The target is the DNA primase/polymerase bifunctional N-terminal domain-containing protein from Antrihabitans.

Target sequence: MGTVTHLPNVGAILAQEYASRGWTVESTAIGLELVASATVCGVELPAGTASRIQQFLRVHMLAGPVLEVPGTGRHVFLASTAKSGSNAVVALRSLGAIVHTAGARIPLPPTYLLTGPVRWAPGSVATHLPPLVAVSAALRTHTPVRRPLVAAS

Starting minibinder: MLEEFERLLAYFEREGLPRPARPLRFLISALREELEASDEEEQEEEYRYFRRYLRRWLRRYFRRYQ

All structures here are computed, and every effect on binding is a model's judgement of the interface rather than a measurement.

## Mutant 1: Tyr53Gln

Binder Tyr53, in helix 3, rests against target Leu62, Pro130 and Pro131. If the binder takes on Tyr53Gln, its engagement will likely be impaired. Glutamine only grazes target Ser80 and Leu129, suggesting that this nonpolar patch needs a broad ring to cover it.

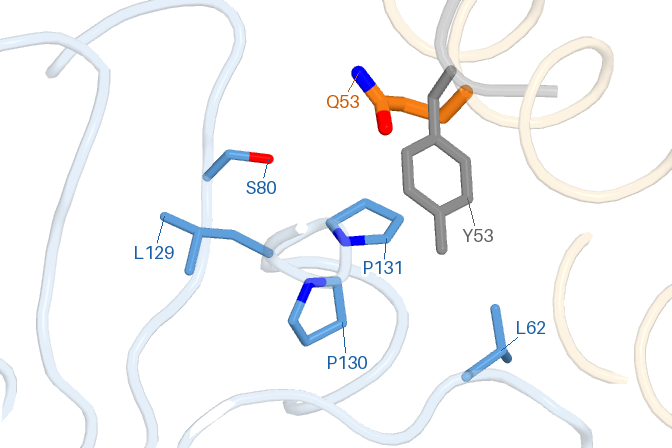
Tyr53Gln beside target Leu62, Ser80 and Leu129 to Pro131, with the old side chain gray, the new one orange and target residues blue. Only one of the repeated predictions is pictured each time, with dashes for its possible hydrogen bonds; only those that persist from model to model count as bonds in the text.

## Mutant 2: Glu34Asp, Tyr49Glu

Binder Glu34, in helix 2, hydrogen-bonds to target Ser86, Asn87 and Ala88, while Tyr49 lies along target Ser80 to Ala82 and Pro131. Versus the incumbent, Glu34Asp with Tyr49Glu is predicted to bind worse. No reliable pose emerges; either the shortened acid or the missing ring could be responsible.

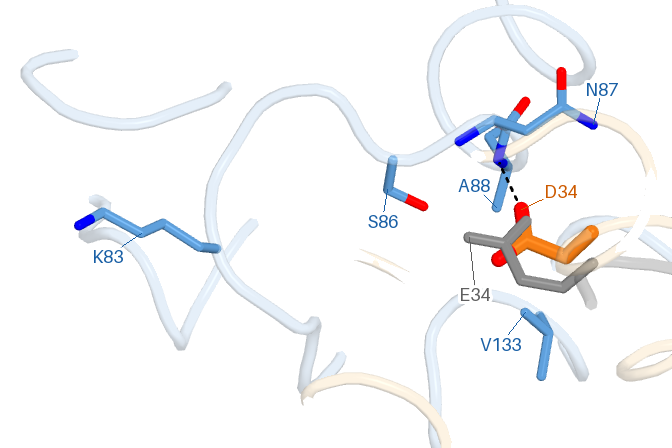
Glu34Asp with target Lys83, Ser86, Asn87, Ala88 and Val133.

## Mutant 3: Arg19Ser

Binder Arg19, in helix 2, has no stable target contact. Arg19Ser increases predicted affinity, and this mutant becomes the incumbent. Serine makes no lasting contact either. Binder Trp57 gains a hydrogen bond to the target's His60 backbone, but any benefit appears indirect.

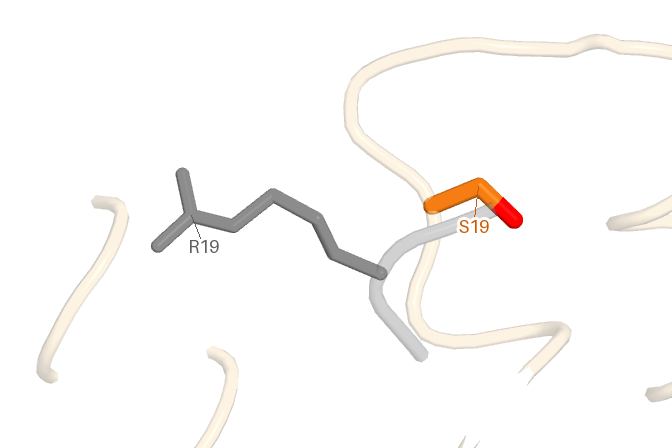
Arg19Ser, with the old binder overlaid on the new pose and no target residue close enough to draw.

## Mutant 4: Phe50Leu

Binder Phe50, in helix 3, just brushes target Val133. Given Phe50Leu, the mutant is expected to fall far short of the incumbent. Leucine actually contacts target Pro131 and Val133, but binder Ala30 loses Val133 and Glu34 loses target Ser86. The phenylalanine may brace the helices in their binding arrangement.

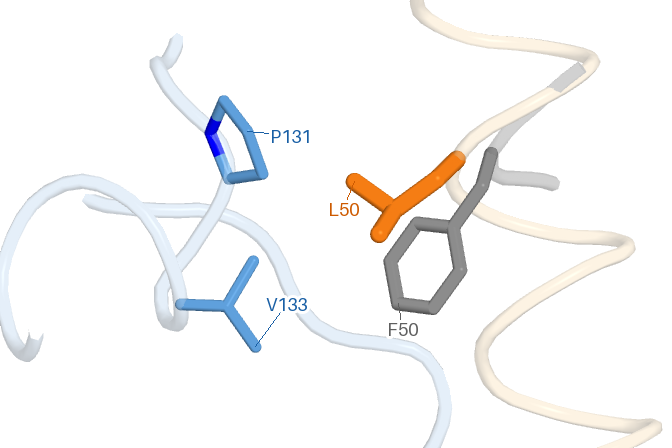
Phe50Leu with target Pro131 and Val133.

## Mutant 5: Phe26Ala, Phe50Leu

Binder Phe26, in helix 2, nestles among target Phe56, Leu62, Ala134, Ala137 and Ala138, while Phe50 skims Val133. Phe26Ala with Phe50Leu produces much looser predicted binding. The model finds no dependable pose. Alanine would leave the hydrophobic pocket unfilled, although Phe50Leu is already damaging alone.

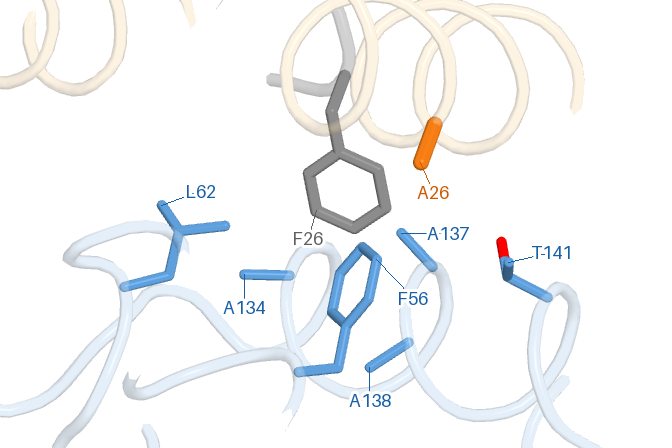
Phe26Ala with target Phe56, Leu62, Ala134, Ala137, Ala138 and Thr141.

## Mutant 6: Pro23Thr, Trp57Ser

Binder Pro23, in helix 2, touches target His60; Trp57, in helix 3, covers target Met61 and bonds to the His60 backbone. Pro23Thr with Trp57Ser leaves a far weaker predicted binder. The pose becomes uncertain, plausibly because serine cannot cover the methionine, though threonine may contribute.

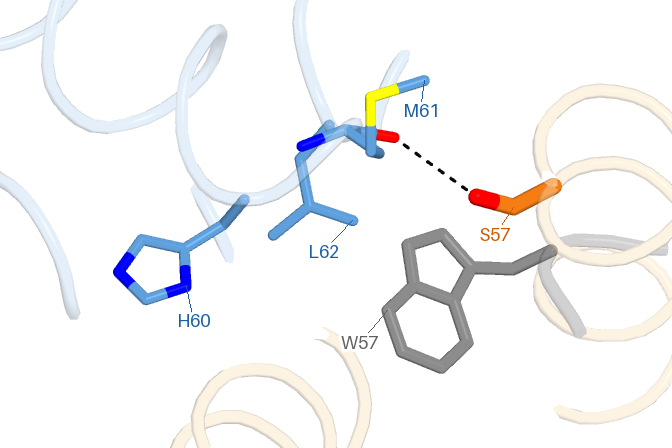
Trp57Ser with target His60, Met61 and Leu62.

## Mutant 7: Glu36Arg

Binder Glu36 sits in a loop without persistent target contact. With Glu36Arg, engagement will likely be impaired. Arginine finds no partner, and small gains and losses elsewhere do not clearly explain the decline.

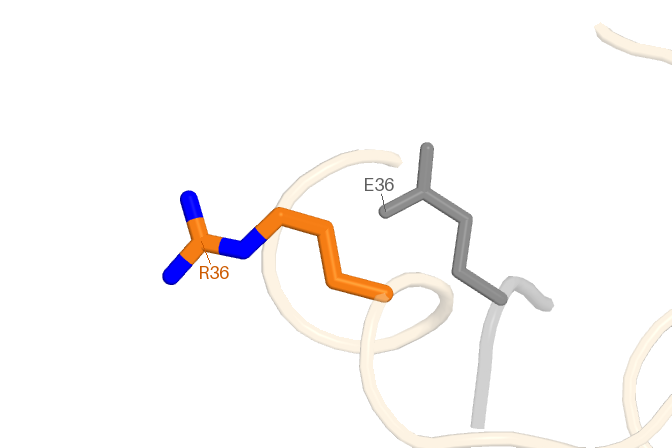
Glu36Arg, with no target residue close enough to draw.

## Mutant 8: Glu33Phe, Glu46Asp

Binder Glu33 and Glu46 form salt bridges with target Arg140 and Lys83, respectively. Glu33Phe with Glu46Asp is predicted to bind worse than the incumbent. Phenylalanine leans on Arg140, aspartate scarcely reaches target Ala82, and both bridges disappear. Lost charge pairing may matter, but the substitutions cannot be separated.

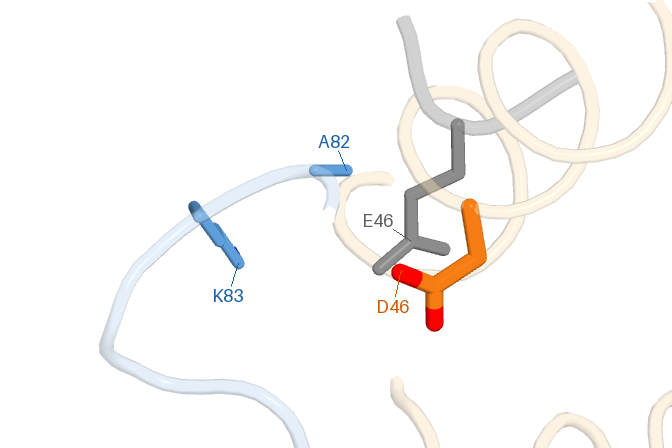
Glu46Asp with target Ala82 and Lys83.

## Mutant 9: Pro23Ser, Tyr49Phe

Binder Pro23 abuts target His60, and Tyr49 hydrogen-bonds to target Ser80 while lying against Thr81 and Ala82. Pro23Ser with Tyr49Phe raises predicted affinity, and both are carried forward. Serine adds a hydrogen bond to His60. Phenylalanine keeps the packing without the Ser80 bonds, suggesting that the ring matters more than its hydroxyl.

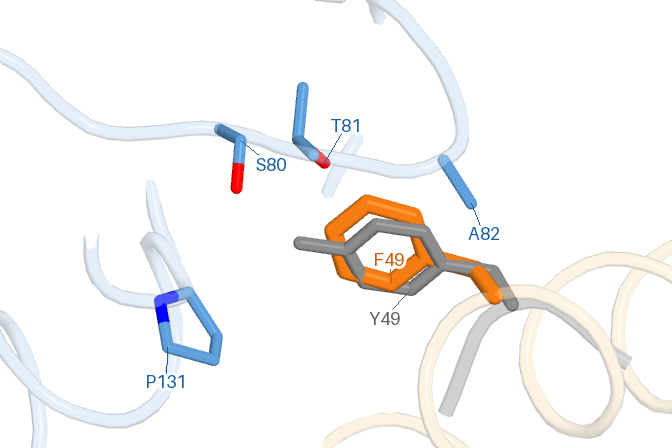
Tyr49Phe with target Ser80, Thr81, Ala82 and Pro131.

## Mutant 10: Met1Ser, Asp39Thr, Tyr53Phe

Binder Met1 and Asp39 lie in loops without stable target contacts, whereas Tyr53 covers target Leu62, Pro130 and Pro131. Given Met1Ser, Asp39Thr and Tyr53Phe, the mutant is expected to surpass the incumbent, which it replaces. Phenylalanine retains Leu62 and Pro131, and binder Glu34 gains a salt bridge to target Lys83. A nonpolar ring plausibly suits the patch, though no substitution is isolated.

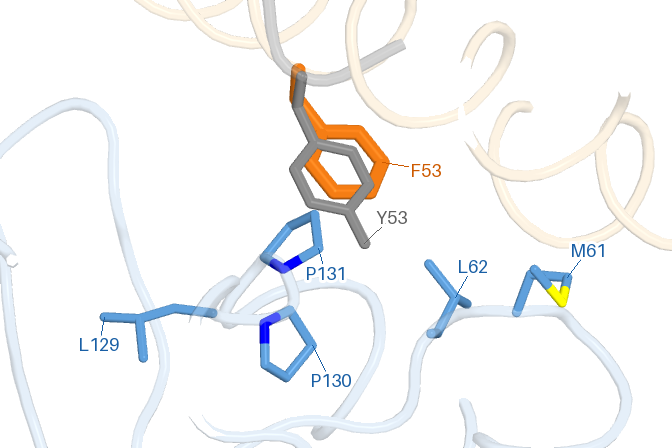
Tyr53Phe with target Met61, Leu62 and Leu129 to Pro131.

## Mutant 11: Glu36Arg

Binder Glu36 still lacks a steady partner on the target. In this background, Glu36Arg produces roughly equivalent predicted binding and is not retained. Arginine again stays unengaged, so its earlier penalty seems to depend on context.

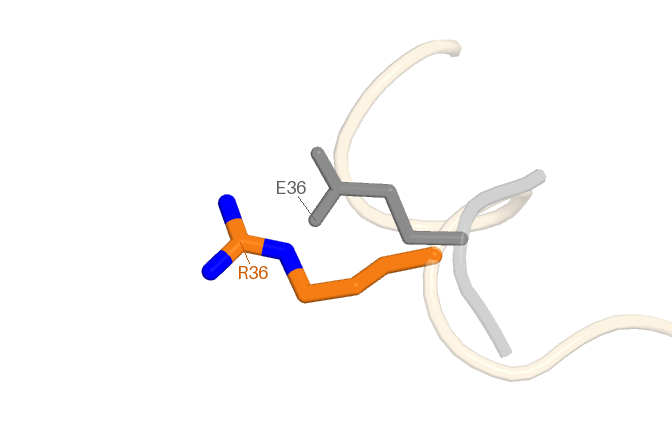
Glu36Arg, with no target residue near enough to show.

## Mutant 12: Phe49Ile, Trp57Leu, Arg64Phe

Binder Phe49 spans target Ser80 to Ala82 and Pro131. Trp57 and Arg64 touch target Met61, with Trp57 also bonding to the backbone there. Phe49Ile, Trp57Leu and Arg64Phe together leave a much weaker predicted binder. Isoleucine loses Ala82, leucine lacks the hydrogen bonds, and Phe64 disengages. Aliphatic side chains may replace the broad rings at 49 and 57 poorly.

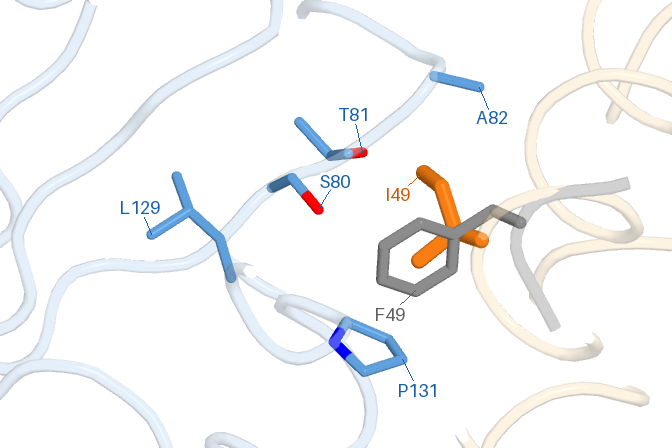
Phe49Ile with target Ser80 to Ala82, Leu129 and Pro131, the old binder overlaid on the new pose.

## Mutant 13: Ser29Gly, Glu42Gly, Trp57Phe

Binder Ser29 has no regular target contact, Glu42 touches target Lys83, and Trp57 bonds to the target backbone at His60 and Met61. With Ser29Gly, Glu42Gly and Trp57Phe, engagement will likely be preserved, and the incumbent stays. Gly42 nearly loses Lys83, while Phe57 covers target Met61 and Leu62. Aromatic packing apparently suffices without the indole's hydrogen bonds.

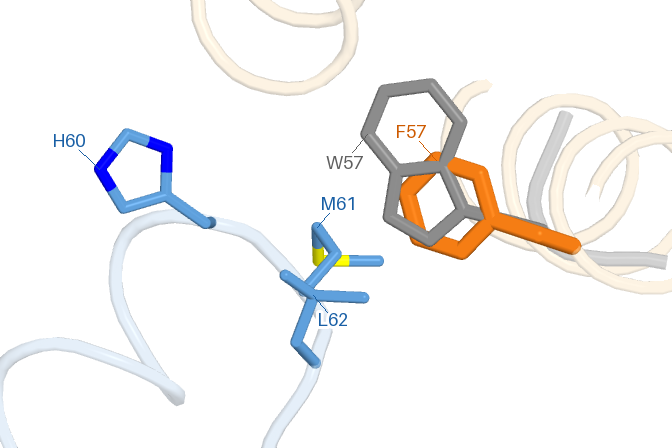
Trp57Phe with target His60, Met61 and Leu62.

## Mutant 14: Glu42Trp, Tyr61Ala

In helix 3, binder Glu42 meets target Lys83 and Tyr61 meets target Met61. Glu42Trp with Tyr61Ala is predicted to bind worse. Tryptophan finds no stable contact, and binder Glu34 loses its Lys83 bridge. Alanine still touches Met61 but presumably buries less of it. Either substitution could account for the decline.

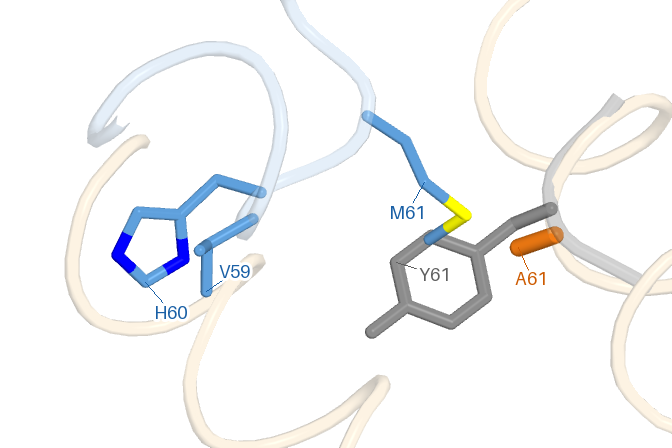
Tyr61Ala with target Val59, His60 and Met61.

## Mutant 15: Phe49Tyr, Arg64Gln

Binder Phe49 lies over target Ser80 to Ala82 and Pro131, and Arg64 touches target Met61. Phe49Tyr with Arg64Gln does not appreciably alter predicted affinity, and neither is kept. Tyrosine restores the Ser80 hydrogen bonds while glutamine leaves Met61. Either ring seems acceptable at 49, unless the two effects cancel.

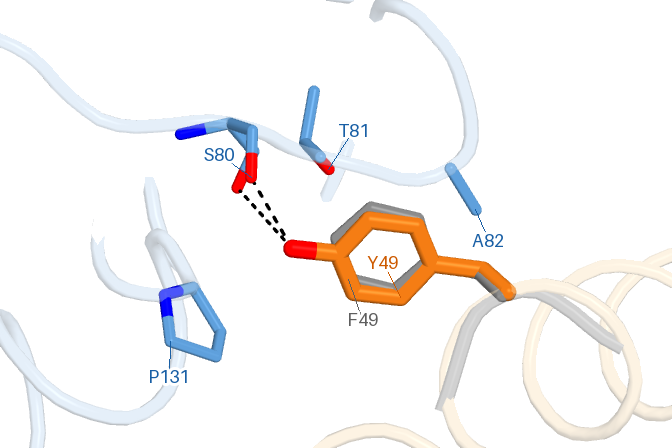
Phe49Tyr with target Ser80, Thr81, Ala82 and Pro131.

## Mutant 16: Glu33Ala, Ala37Gly, Trp57Phe

Binder Glu33 pairs with target Arg140, Ala37 grazes target Asn87, and Trp57 engages target His60 and Met61. Given Glu33Ala, Ala37Gly and Trp57Phe, the mutant is expected roughly to equal the incumbent, which remains. Positions 33 and 37 disengage, and Phe57 again covers Met61 and Leu62. The Arg140 bridge therefore looks dispensable here.

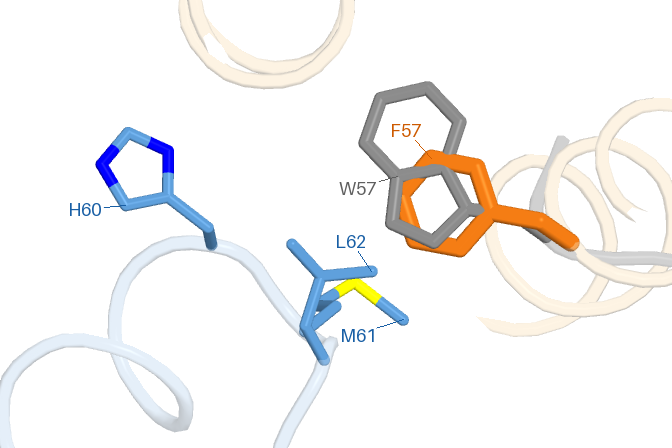
Trp57Phe beside target His60, Met61 and Leu62.

## Mutant 17: Arg60Tyr

Binder Arg60, in helix 3, rests on target His128. Arg60Tyr produces about the same predicted binding and is not adopted. Tyrosine touches target Thr127 as well as His128, suggesting that this site accepts either long side chain without rewarding the extra packing.

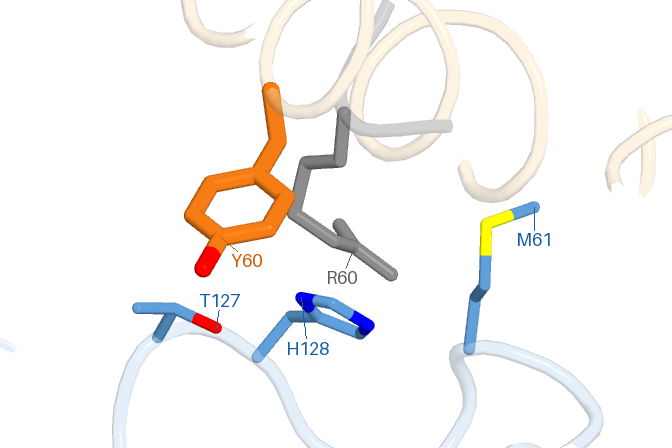
Arg60Tyr with target Met61, Thr127 and His128.

## Mutant 18: Pro20Leu, Ser38Lys

Binder Pro20, in helix 2, makes no lasting target contact, and loop residue Ser38 only skims target Asn87. Pro20Leu with Ser38Lys leaves a stronger predicted binder, the new incumbent. Leucine reaches target Met61 and lysine hydrogen-bonds to the target's Gly85 backbone. Either addition may help, despite the loss of binder Glu34's bridge to Lys83.

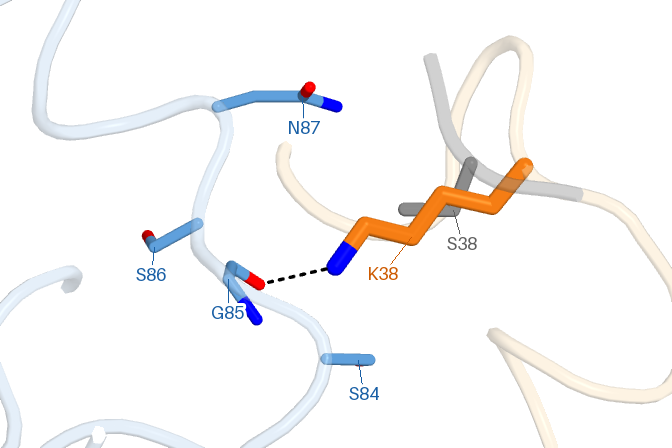
Ser38Lys with target Ser84, Gly85, Ser86 and Asn87.

## Mutant 19: Ser23Thr, Phe49Asn

Binder Ser23 bonds to the target's His60 backbone, and Phe49 covers target Ser80 to Ala82 and Pro131. If the binder takes on Ser23Thr and Phe49Asn, engagement will likely be severely impaired. Threonine still hydrogen-bonds to His60, whereas asparagine keeps only a glancing contact with Ala82. The missing ring is the likelier cause, though threonine is not cleared.

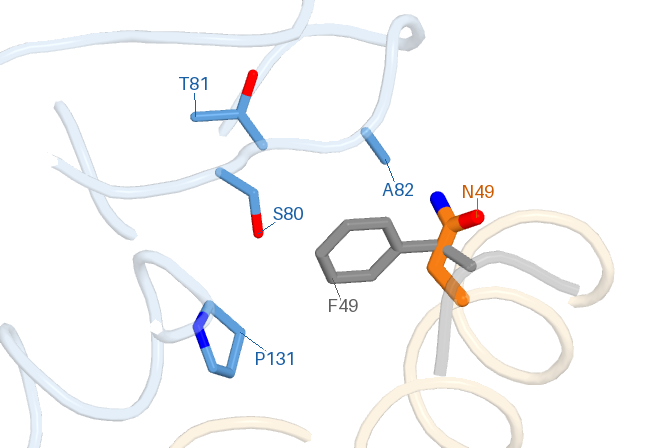
Phe49Asn with target Ser80, Thr81, Ala82 and Pro131.

## The resulting design

Mutant 18 is the best overall, carrying Met1Ser, Arg19Ser, Pro20Leu, Pro23Ser, Ser38Lys, Asp39Thr, Tyr49Phe and Tyr53Phe. It is predicted to bind far better than the starting design, with a confidently modelled interface.

Final sequence: SLEEFERLLAYFEREGLPSLARSLRFLISALREELEAKTEEEQEEEYRFFRRFLRRWLRRYFRRYQ

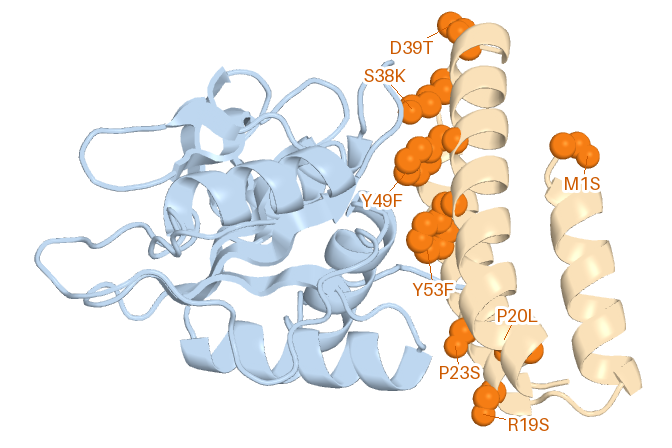
The final complex, with the target pale blue, the binder pale orange and side chains that differ from the start as orange spheres.

The predictions favor aromatic side chains over the target's nonpolar surfaces. Binder Phe26 fills the pocket formed by target Phe56, Leu62, Ala134, Ala137 and Ala138. Phenylalanine or tyrosine suits position 49, along target Ser80 to Ala82, and position 53, over Leu62 and Pro131. Tryptophan or phenylalanine at 57 covers target Met61, flanked by binder Leu20 and Tyr61. Phe50 is worth preserving despite its slight contact.

Around these, the favored design places a small serine at 23 to bond with target His60, Glu34 to engage target Ser86 to Ala88, and Lys38 to reach the Gly85 backbone. Binder positions 33, 60 and 64 appear more permissive.

The predictions disfavor glutamine at 53 and leucine at 50, each harmful alone. They also caution against replacing the rings at 26, 49, 57 or 61 with small, polar or aliphatic residues, and against shortening the acids at 34 and 46, although that evidence comes only from combined substitutions.